The target is a response regulatory domain-containing protein from Pandoraea, and the sequence shown may be only one domain of it. The binder is a nanobody, numbered sequentially along the chain shown rather than by an antibody scheme.

Target sequence: MKSCLSPKYQVYLVEDSALIRERLLTRLAALPLVHVIGFATSVREAIEGIDGHKPDAVILDLKLTDGTGLTVLKHLKEHLPGVLVIVLTNYAVPYIQDICMKGGAAFFLDKTAELGRLLEIVQTLSTQQKQ

Starting nanobody: QVKLEESGGGLVQAGRSLRLSCAASEHNHDFWFTGWFRQAPGKERESVAVIALQGGVTSYADSVKGRFTISRDNAKKTLYLQMNSLKPEDTAVYYCAAFGFDDDEPFSWGQGTQVTVSS

Computed backbone of the complex, before any changes:
Amino acid sequence: MKSCLSPKYQVYLVEDSALIRERLLTRLAALPLVHVIGFATSVREAIEGIDGHKPDAVILDLKLTDGTGLTVLKHLKEHLPGVLVIVLTNYAVPYIQDICMKGGAAFFLDKTAELGRLLEIVQTLSTQQKQ
Amino acid sequence: QVKLEESGGGLVQAGRSLRLSCAASEHNHDFWFTGWFRQAPGKERESVAVIALQGGVTSYADSVKGRFTISRDNAKKTLYLQMNSLKPEDTAVYYCAAFGFDDDEPFSWGQGTQVTVSS
């Protein structure tokens, strides 16, 4: 009953690994105030999907089938600056983090070590009122 | 596998400038980052300056901020490192690197060029 009366925090997932994507979908679905409204595996698909859905947040991988998530990040900063971007990557080193944060990422997380922290961040965001 | 060739190293007095160049022998649009790394004797290789090919965003090590500038000539597909106000602590072998998603080796490295800064 309560889920029908409360707006859910809308998340778009950009991840080219089917195994990791399914794990993320399963873990995010357990968060009662979160709705994953779509996913993409490529830069082109991500830009089209995010532009069309206008999610509250994007979980963004840097390695995609047709390029780099840095292209998606640039697009969002330029065209949809209200969308919160969480970079989740296997390439979590300081200089890549610096580039992503300068590029508009709100969070930068290690895909293998920080999945738990990702879920905490998303849950916290989902319980806050939209402004 | 891309081949990267550095040039411009040498012996220079402290306080002077030097410009390193890196040419790619095989052009590849799949690189996401390119940059300069260095290794002094007995120390681990460290990042110096990195530039993202999408949008040109840069990152510098704290020890070189304000003194070194990374740039890329798109027409020549050549990476540069302008090193001003050189210090003896900048003495190292400098490597050009390109980061792309090669399944086996995500980094391609040049052979290195020696920079020696005398006091």

Structures and outcomes alike are computed: each effect is read from a structure prediction model's view of the interface, and no experiment has confirmed any of them.

The first mutant carries two swaps, F33W/F101W, one in CDR1 and one in CDR3. Versus the starting design, the F33W/F101W variant is probably a far weaker binder. In the starting design, the binder's F33 sits against L70, I96 and I99 of the target, a greasy patch, while F101 lies against K63 and Y91. With both changed, the model can't settle on a placement for either tryptophan, so their new contacts are unknown. Tryptophan is bulkier than phenylalanine, and one or both may simply not fit, but the pair can't be untangled here. The starting design remains the running best.

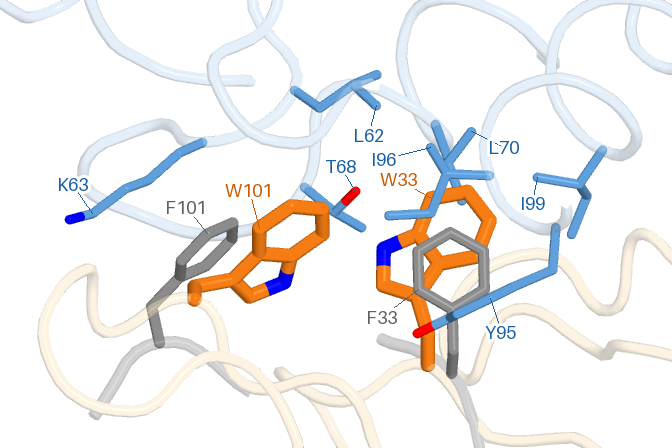
F33W and F101W, with the old side chains in gray, the new ones in orange and target residues L62, K63, T68, L70, Y95, I96 and I99 in blue. Only one of the repeated predictions is pictured each time, with dashes for its possible hydrogen bonds; a bond that most other predictions lack is treated as absent in the text.

Next comes T58A, a swap in CDR2. Computed for T58A: tighter binding to the target, by a plain margin. Residue 58 makes a hydrogen bond to the target's K102 through its backbone, and that bond is still there with alanine. Elsewhere the contacts shuffle: the binder's F99 moves from Y91 to Y95, W32 loses L62, and V50 loses I99. None of that clearly explains a gain. What can be inferred is that threonine's side chain was not needed, since the bond never depended on it. T58A becomes the running best.

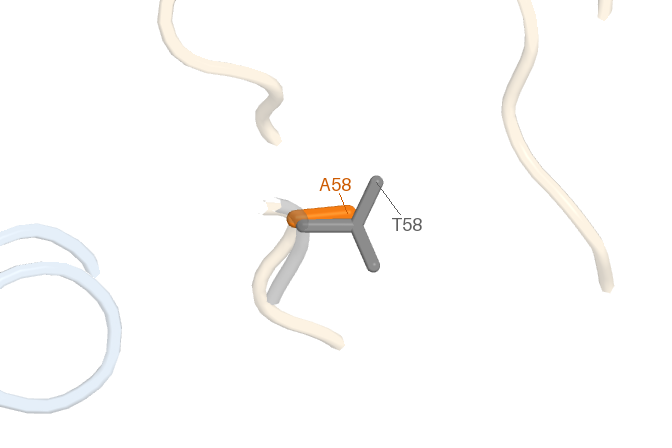
T58A in close-up, with no target residue close enough to be drawn.

F99G goes onto that design, in CDR3. The binder is altered by F99G. Its predicted grip on the target is thereby loosened, and severely. F99 was resting on the target's Y95, and glycine has no side chain to put there. The model offers no reliable position for the glycine, so the likeliest reading is simply the loss of a large hydrophobic group. The running best stays as it was.

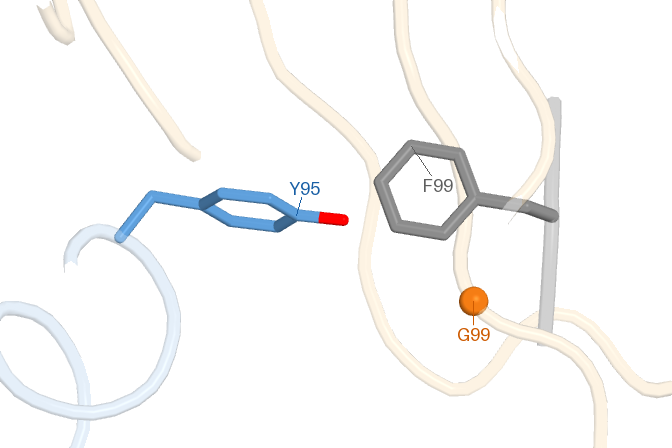
F99G in close-up, with target residue Y95.

V50L is a smaller change, in CDR2. Versus the running best, the V50L variant is probably a far weaker binder. V50 lies against the target's Y95, and leucine is just as greasy but slightly larger. Its placement comes out too uncertain to say what it touches. Since the chemistry barely changes, size or shape is the natural suspect: this spot may have little room to spare. V50 stays.

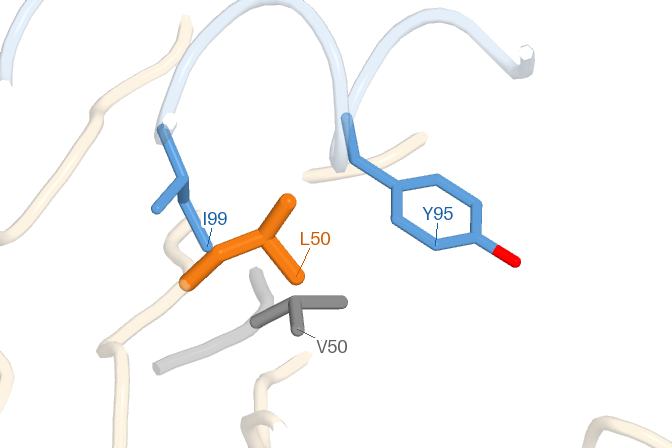
V50L in close-up, with target residues Y95 and I99.

S59P, also in CDR2, replaces a residue with several jobs. Computed for S59P: far weaker binding to the target. The binder's S59 touches Y95, D98 and I99 and makes a hydrogen bond to D98. Proline has no hydroxyl, so it can't replace that side-chain bond, which probably accounts for some of the loss. The model isn't sure where the proline goes, so the rest is open. The running best keeps its serine.

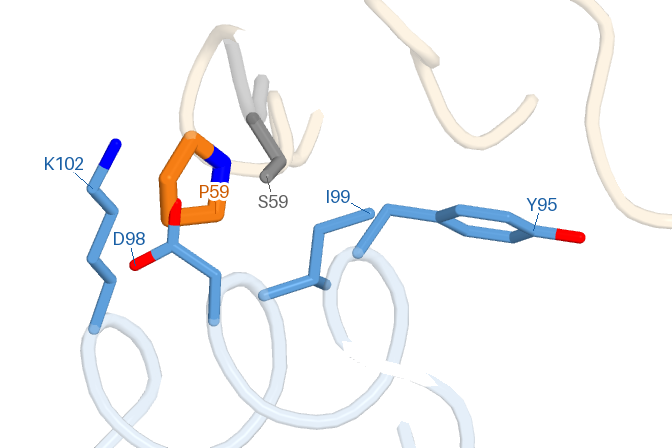
S59P, with the variant laid onto the earlier design's pose, and target residues Y95, D98, I99 and K102.

F33G returns to the CDR1 phenylalanine, this time alone. The binder is altered by F33G. Its grip on the target is thereby expected to be much looser. F33 was filling the patch formed by L70, I96 and I99, and the glycine keeps no lasting contact with the target. The neighboring W32 shifts to touch L70, Y95 and I96, giving up G67, but this doesn't make up for the loss. An empty space where a hydrophobic ring used to be is the plausible cause. F33 is retained.

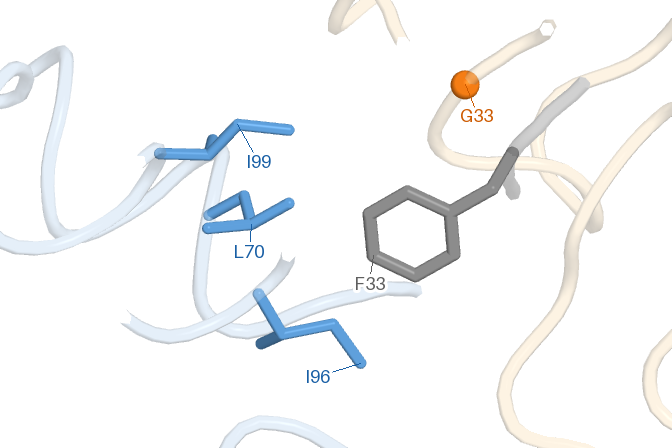
F33G in close-up, with target residues L70, I96 and I99.

The following mutant pairs V50L with F107W, a swap in CDR3. Versus the running best, the V50L/F107W variant is probably a far weaker binder. V50 touches the target's Y95, while F107 only grazes that same residue. Neither new side chain is placed with any certainty. V50L alone was already predicted to be very costly, so this result says little about F107W beyond its failure to rescue the leucine. The running best is unchanged.

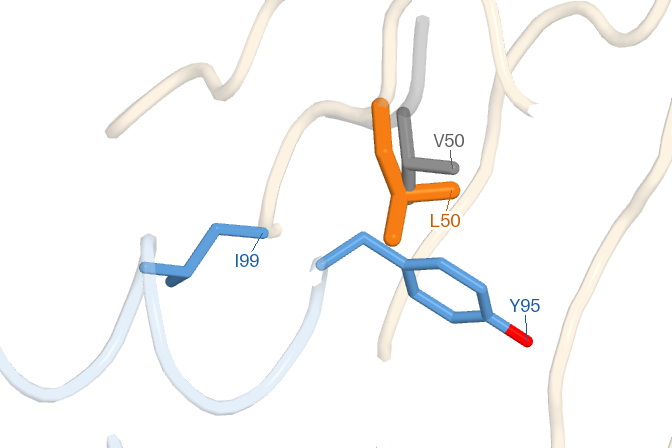
V50L in close-up, from the mutant that also carries F107W, with target residues Y95 and I99.

F99N tests the CDR3 phenylalanine with a polar side chain. Computed for F99N: far weaker binding to the target. F99 lies against Y95, and asparagine is both smaller and much less greasy. The model can't place it dependably, so its contacts are unknown, but losing hydrophobic bulk is again a fitting explanation, as it was for glycine. F99 remains.

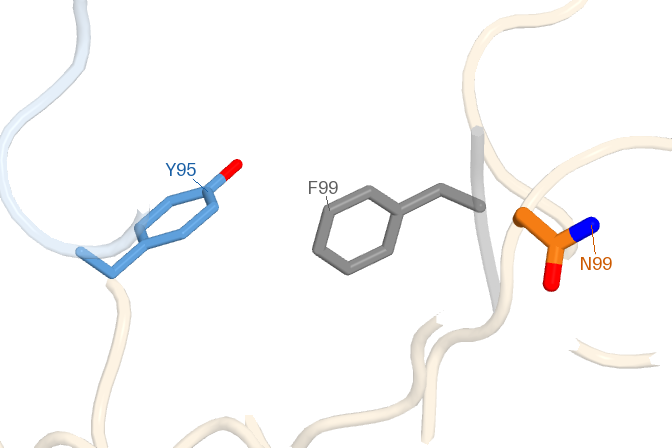
F99N, with the variant laid onto the earlier design's pose, and target residue Y95.

V57I is another small enlargement in CDR2. The binder is altered by V57I. Its predicted grip on the target is thereby tightened, by a plain margin. Valine touches the target's I99 and K102, and isoleucine touches the same two. The extra carbon probably gives a little more hydrophobic contact with the same neighbors. V57I is carried forward, joining T58A in the running best.

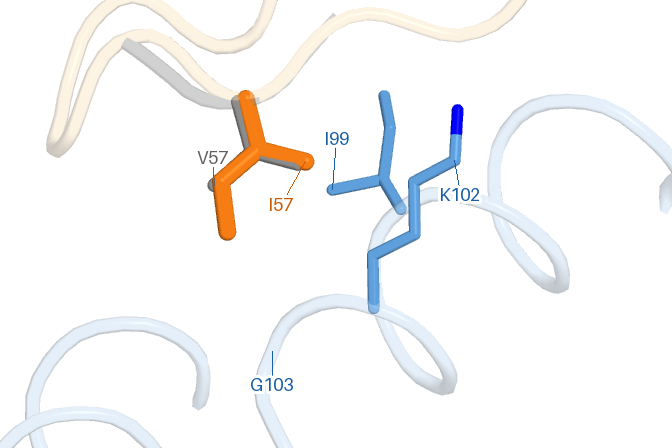
V57I in close-up, with target residues I99, K102 and G103.

Q54A trims a polar CDR2 side chain. Versus the running best, the Q54A variant is probably an equally good binder. Glutamine makes a hydrogen bond to the target's T71. Alanine can't, and it only brushes T68, L70 and T71. Since losing the bond changes so little, it was probably contributing little. The swap is not kept, and Q54 stays.

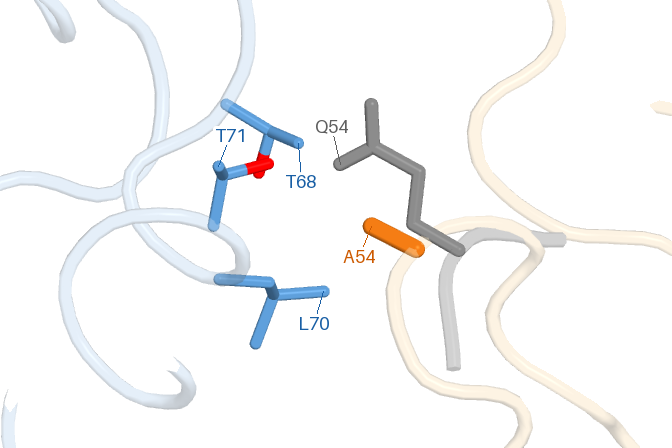
Q54A in close-up, with target residues T68, L70 and T71.

F101V shrinks a CDR3 side chain. Computed for F101V: essentially unaltered binding to the target. F101 touches L62, K63 and Y91, and its backbone makes a hydrogen bond to Y91. Valine loses L62 but keeps the rest, backbone bond included. The binder's W32 also picks up K63, and D103 picks up Y91. A smaller hydrophobic side chain seems to be enough here. The running best keeps F101.

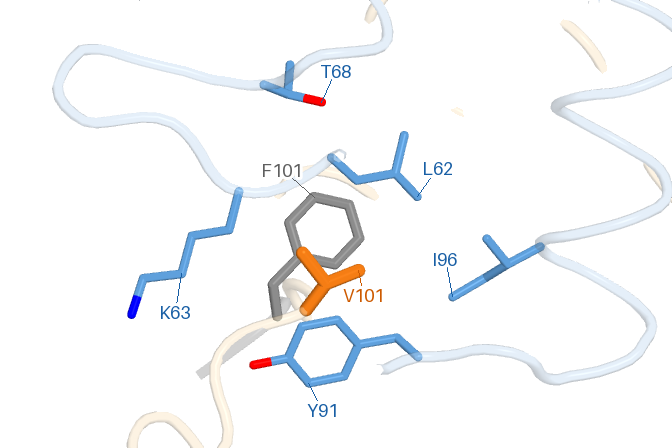
F101V in close-up, with target residues L62, K63, T68, Y91 and I96.

S59R/F101K puts a positive charge at each of two contact positions, one in CDR2 and one in CDR3. The binder is altered by S59R/F101K. Its grip on the target is thereby predicted to be far looser. S59 was touching Y95, D98 and I99 and hydrogen bonding to D98, while F101 was touching L62, K63 and Y91. The model finds no dependable placement for either new side chain. Arginine is much larger than serine, and lysine would bring a positive charge toward the target's own K63. Either could be to blame, and the two can't be separated. Neither is kept.

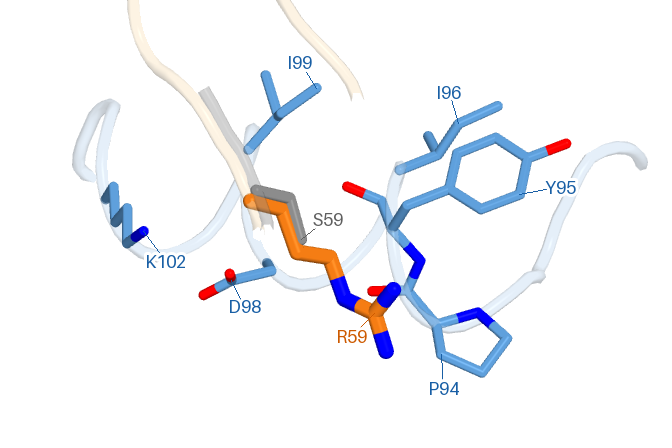
S59R, with the variant laid onto the earlier design's pose, and target residues P94, Y95, I96, D98, I99 and K102.

F99I gives the CDR3 position a hydrophobic side chain without a ring. Versus the running best, the F99I variant is probably an equally good binder. Isoleucine still rests on the target's Y95, just as phenylalanine did. Around it, A52 loses I99 and D102 loses a salt bridge with K63, while F101 gains a backbone hydrogen bond to K63 and D103 gains a hydrogen bond to Y91. Set beside glycine and asparagine, this suggests that the position needs greasy bulk more than aromaticity. The running best keeps F99.

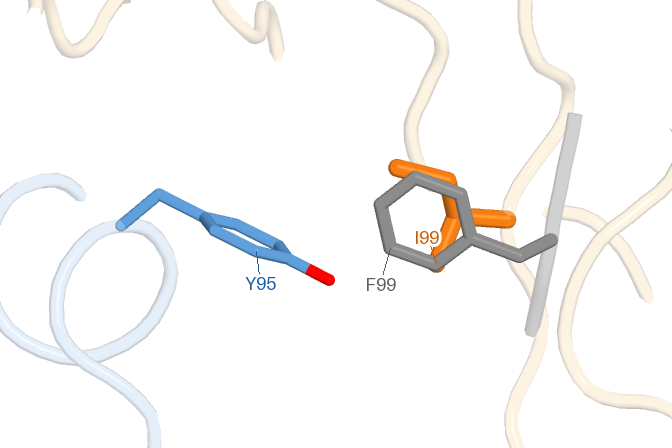
F99I in close-up, with target residue Y95.

G55I/E105I adds isoleucine at one CDR2 and one CDR3 position. Computed for G55I/E105I: tighter binding to the target, by a plain margin. G55 had no lasting contact with the target, whereas I55 reaches L70 and K74. Residue 105 has no steady contact before or after. New hydrophobic contact from I55 is a reasonable explanation, but without the single swaps E105I's share is unknown. Both are carried forward.

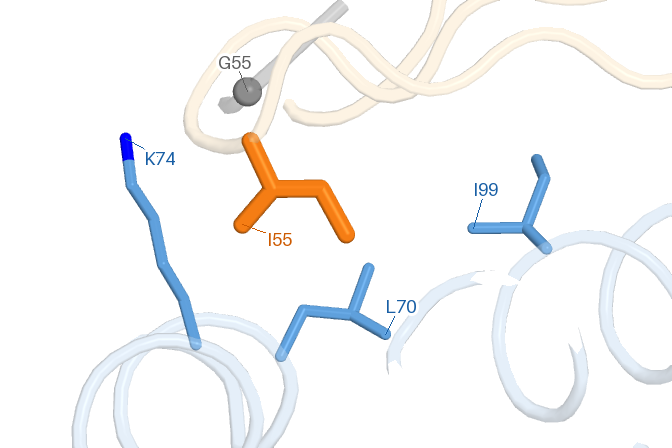
G55I in close-up, from the mutant that also carries E105I, with target residues L70, K74 and I99.

Q54A/G56D edits both neighbors of the new isoleucine. The binder is altered by Q54A/G56D. Its predicted grip on the target is thereby tightened, again by a plain margin. In this background Q54 only skims T68, T71 and K74, while A54 settles against L70. D56, like the glycine before it, has no steady contact. Q54A made little difference earlier, but that was before I55 arrived, so the gain can't safely be assigned to either swap. The contacts offer only a partial explanation. Both swaps join the running best.

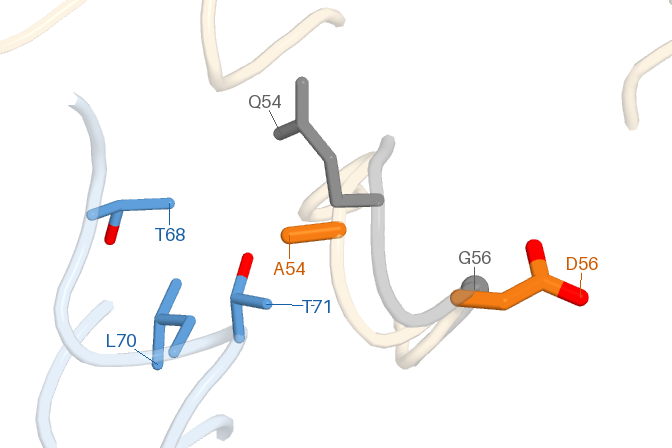
Q54A and G56D in close-up, with target residues T68, L70 and T71.

That mutant is the overall best. It carries Q54A, G55I, G56D, V57I, T58A and E105I, and is predicted to bind far better than the starting design.

Best design: QVKLEESGGGLVQAGRSLRLSCAASEHNHDFWFTGWFRQAPGKERESVAVIALAIDIASYADSVKGRFTISRDNAKKTLYLQMNSLKPEDTAVYYCAAFGFDDDIPFSWGQGTQVTVSS

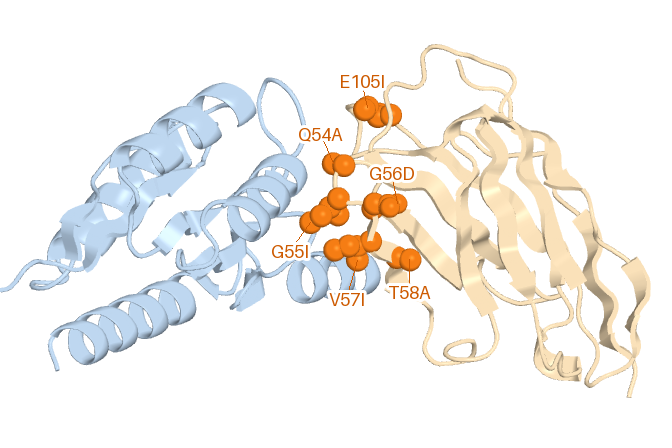
The whole final complex, with the target in pale blue, the binder in pale orange and the side chains that differ from the start as orange spheres.

For this target, the predictions favor a mostly hydrophobic binding face with one well-placed polar contact. F33 should keep its bulk against L70, I96 and I99: glycine is predicted to be very costly there, and tryptophan is doubtful, having been tried only alongside F101W. Position 99 wants a large hydrophobic side chain against Y95, with phenylalanine and isoleucine about equal and glycine and asparagine poor. V50 also meets Y95 and is best left alone, since even leucine is predicted to be harmful.

S59 is the polar exception, small and hydrogen bonded to D98. Proline looks poor there, and arginine does too, though it was tried only with F101K. Position 101 tolerates phenylalanine or valine near K63 and Y91, while lysine is suspect but not proven at fault.

The rest of CDR2 is where the predicted gains gather. Isoleucine at 57 suits I99 and K102, and isoleucine at 55 probably helps by reaching toward L73 and K74. Alanine serves well at 58, where the backbone holds K102, and is at least tolerated at 54, beside L70. The benefits of G56D and E105I remain unsettled. Overall, the predictions favor adding modest greasy side chains at the edge of CDR2, and avoiding swaps that hollow out the center or crowd it.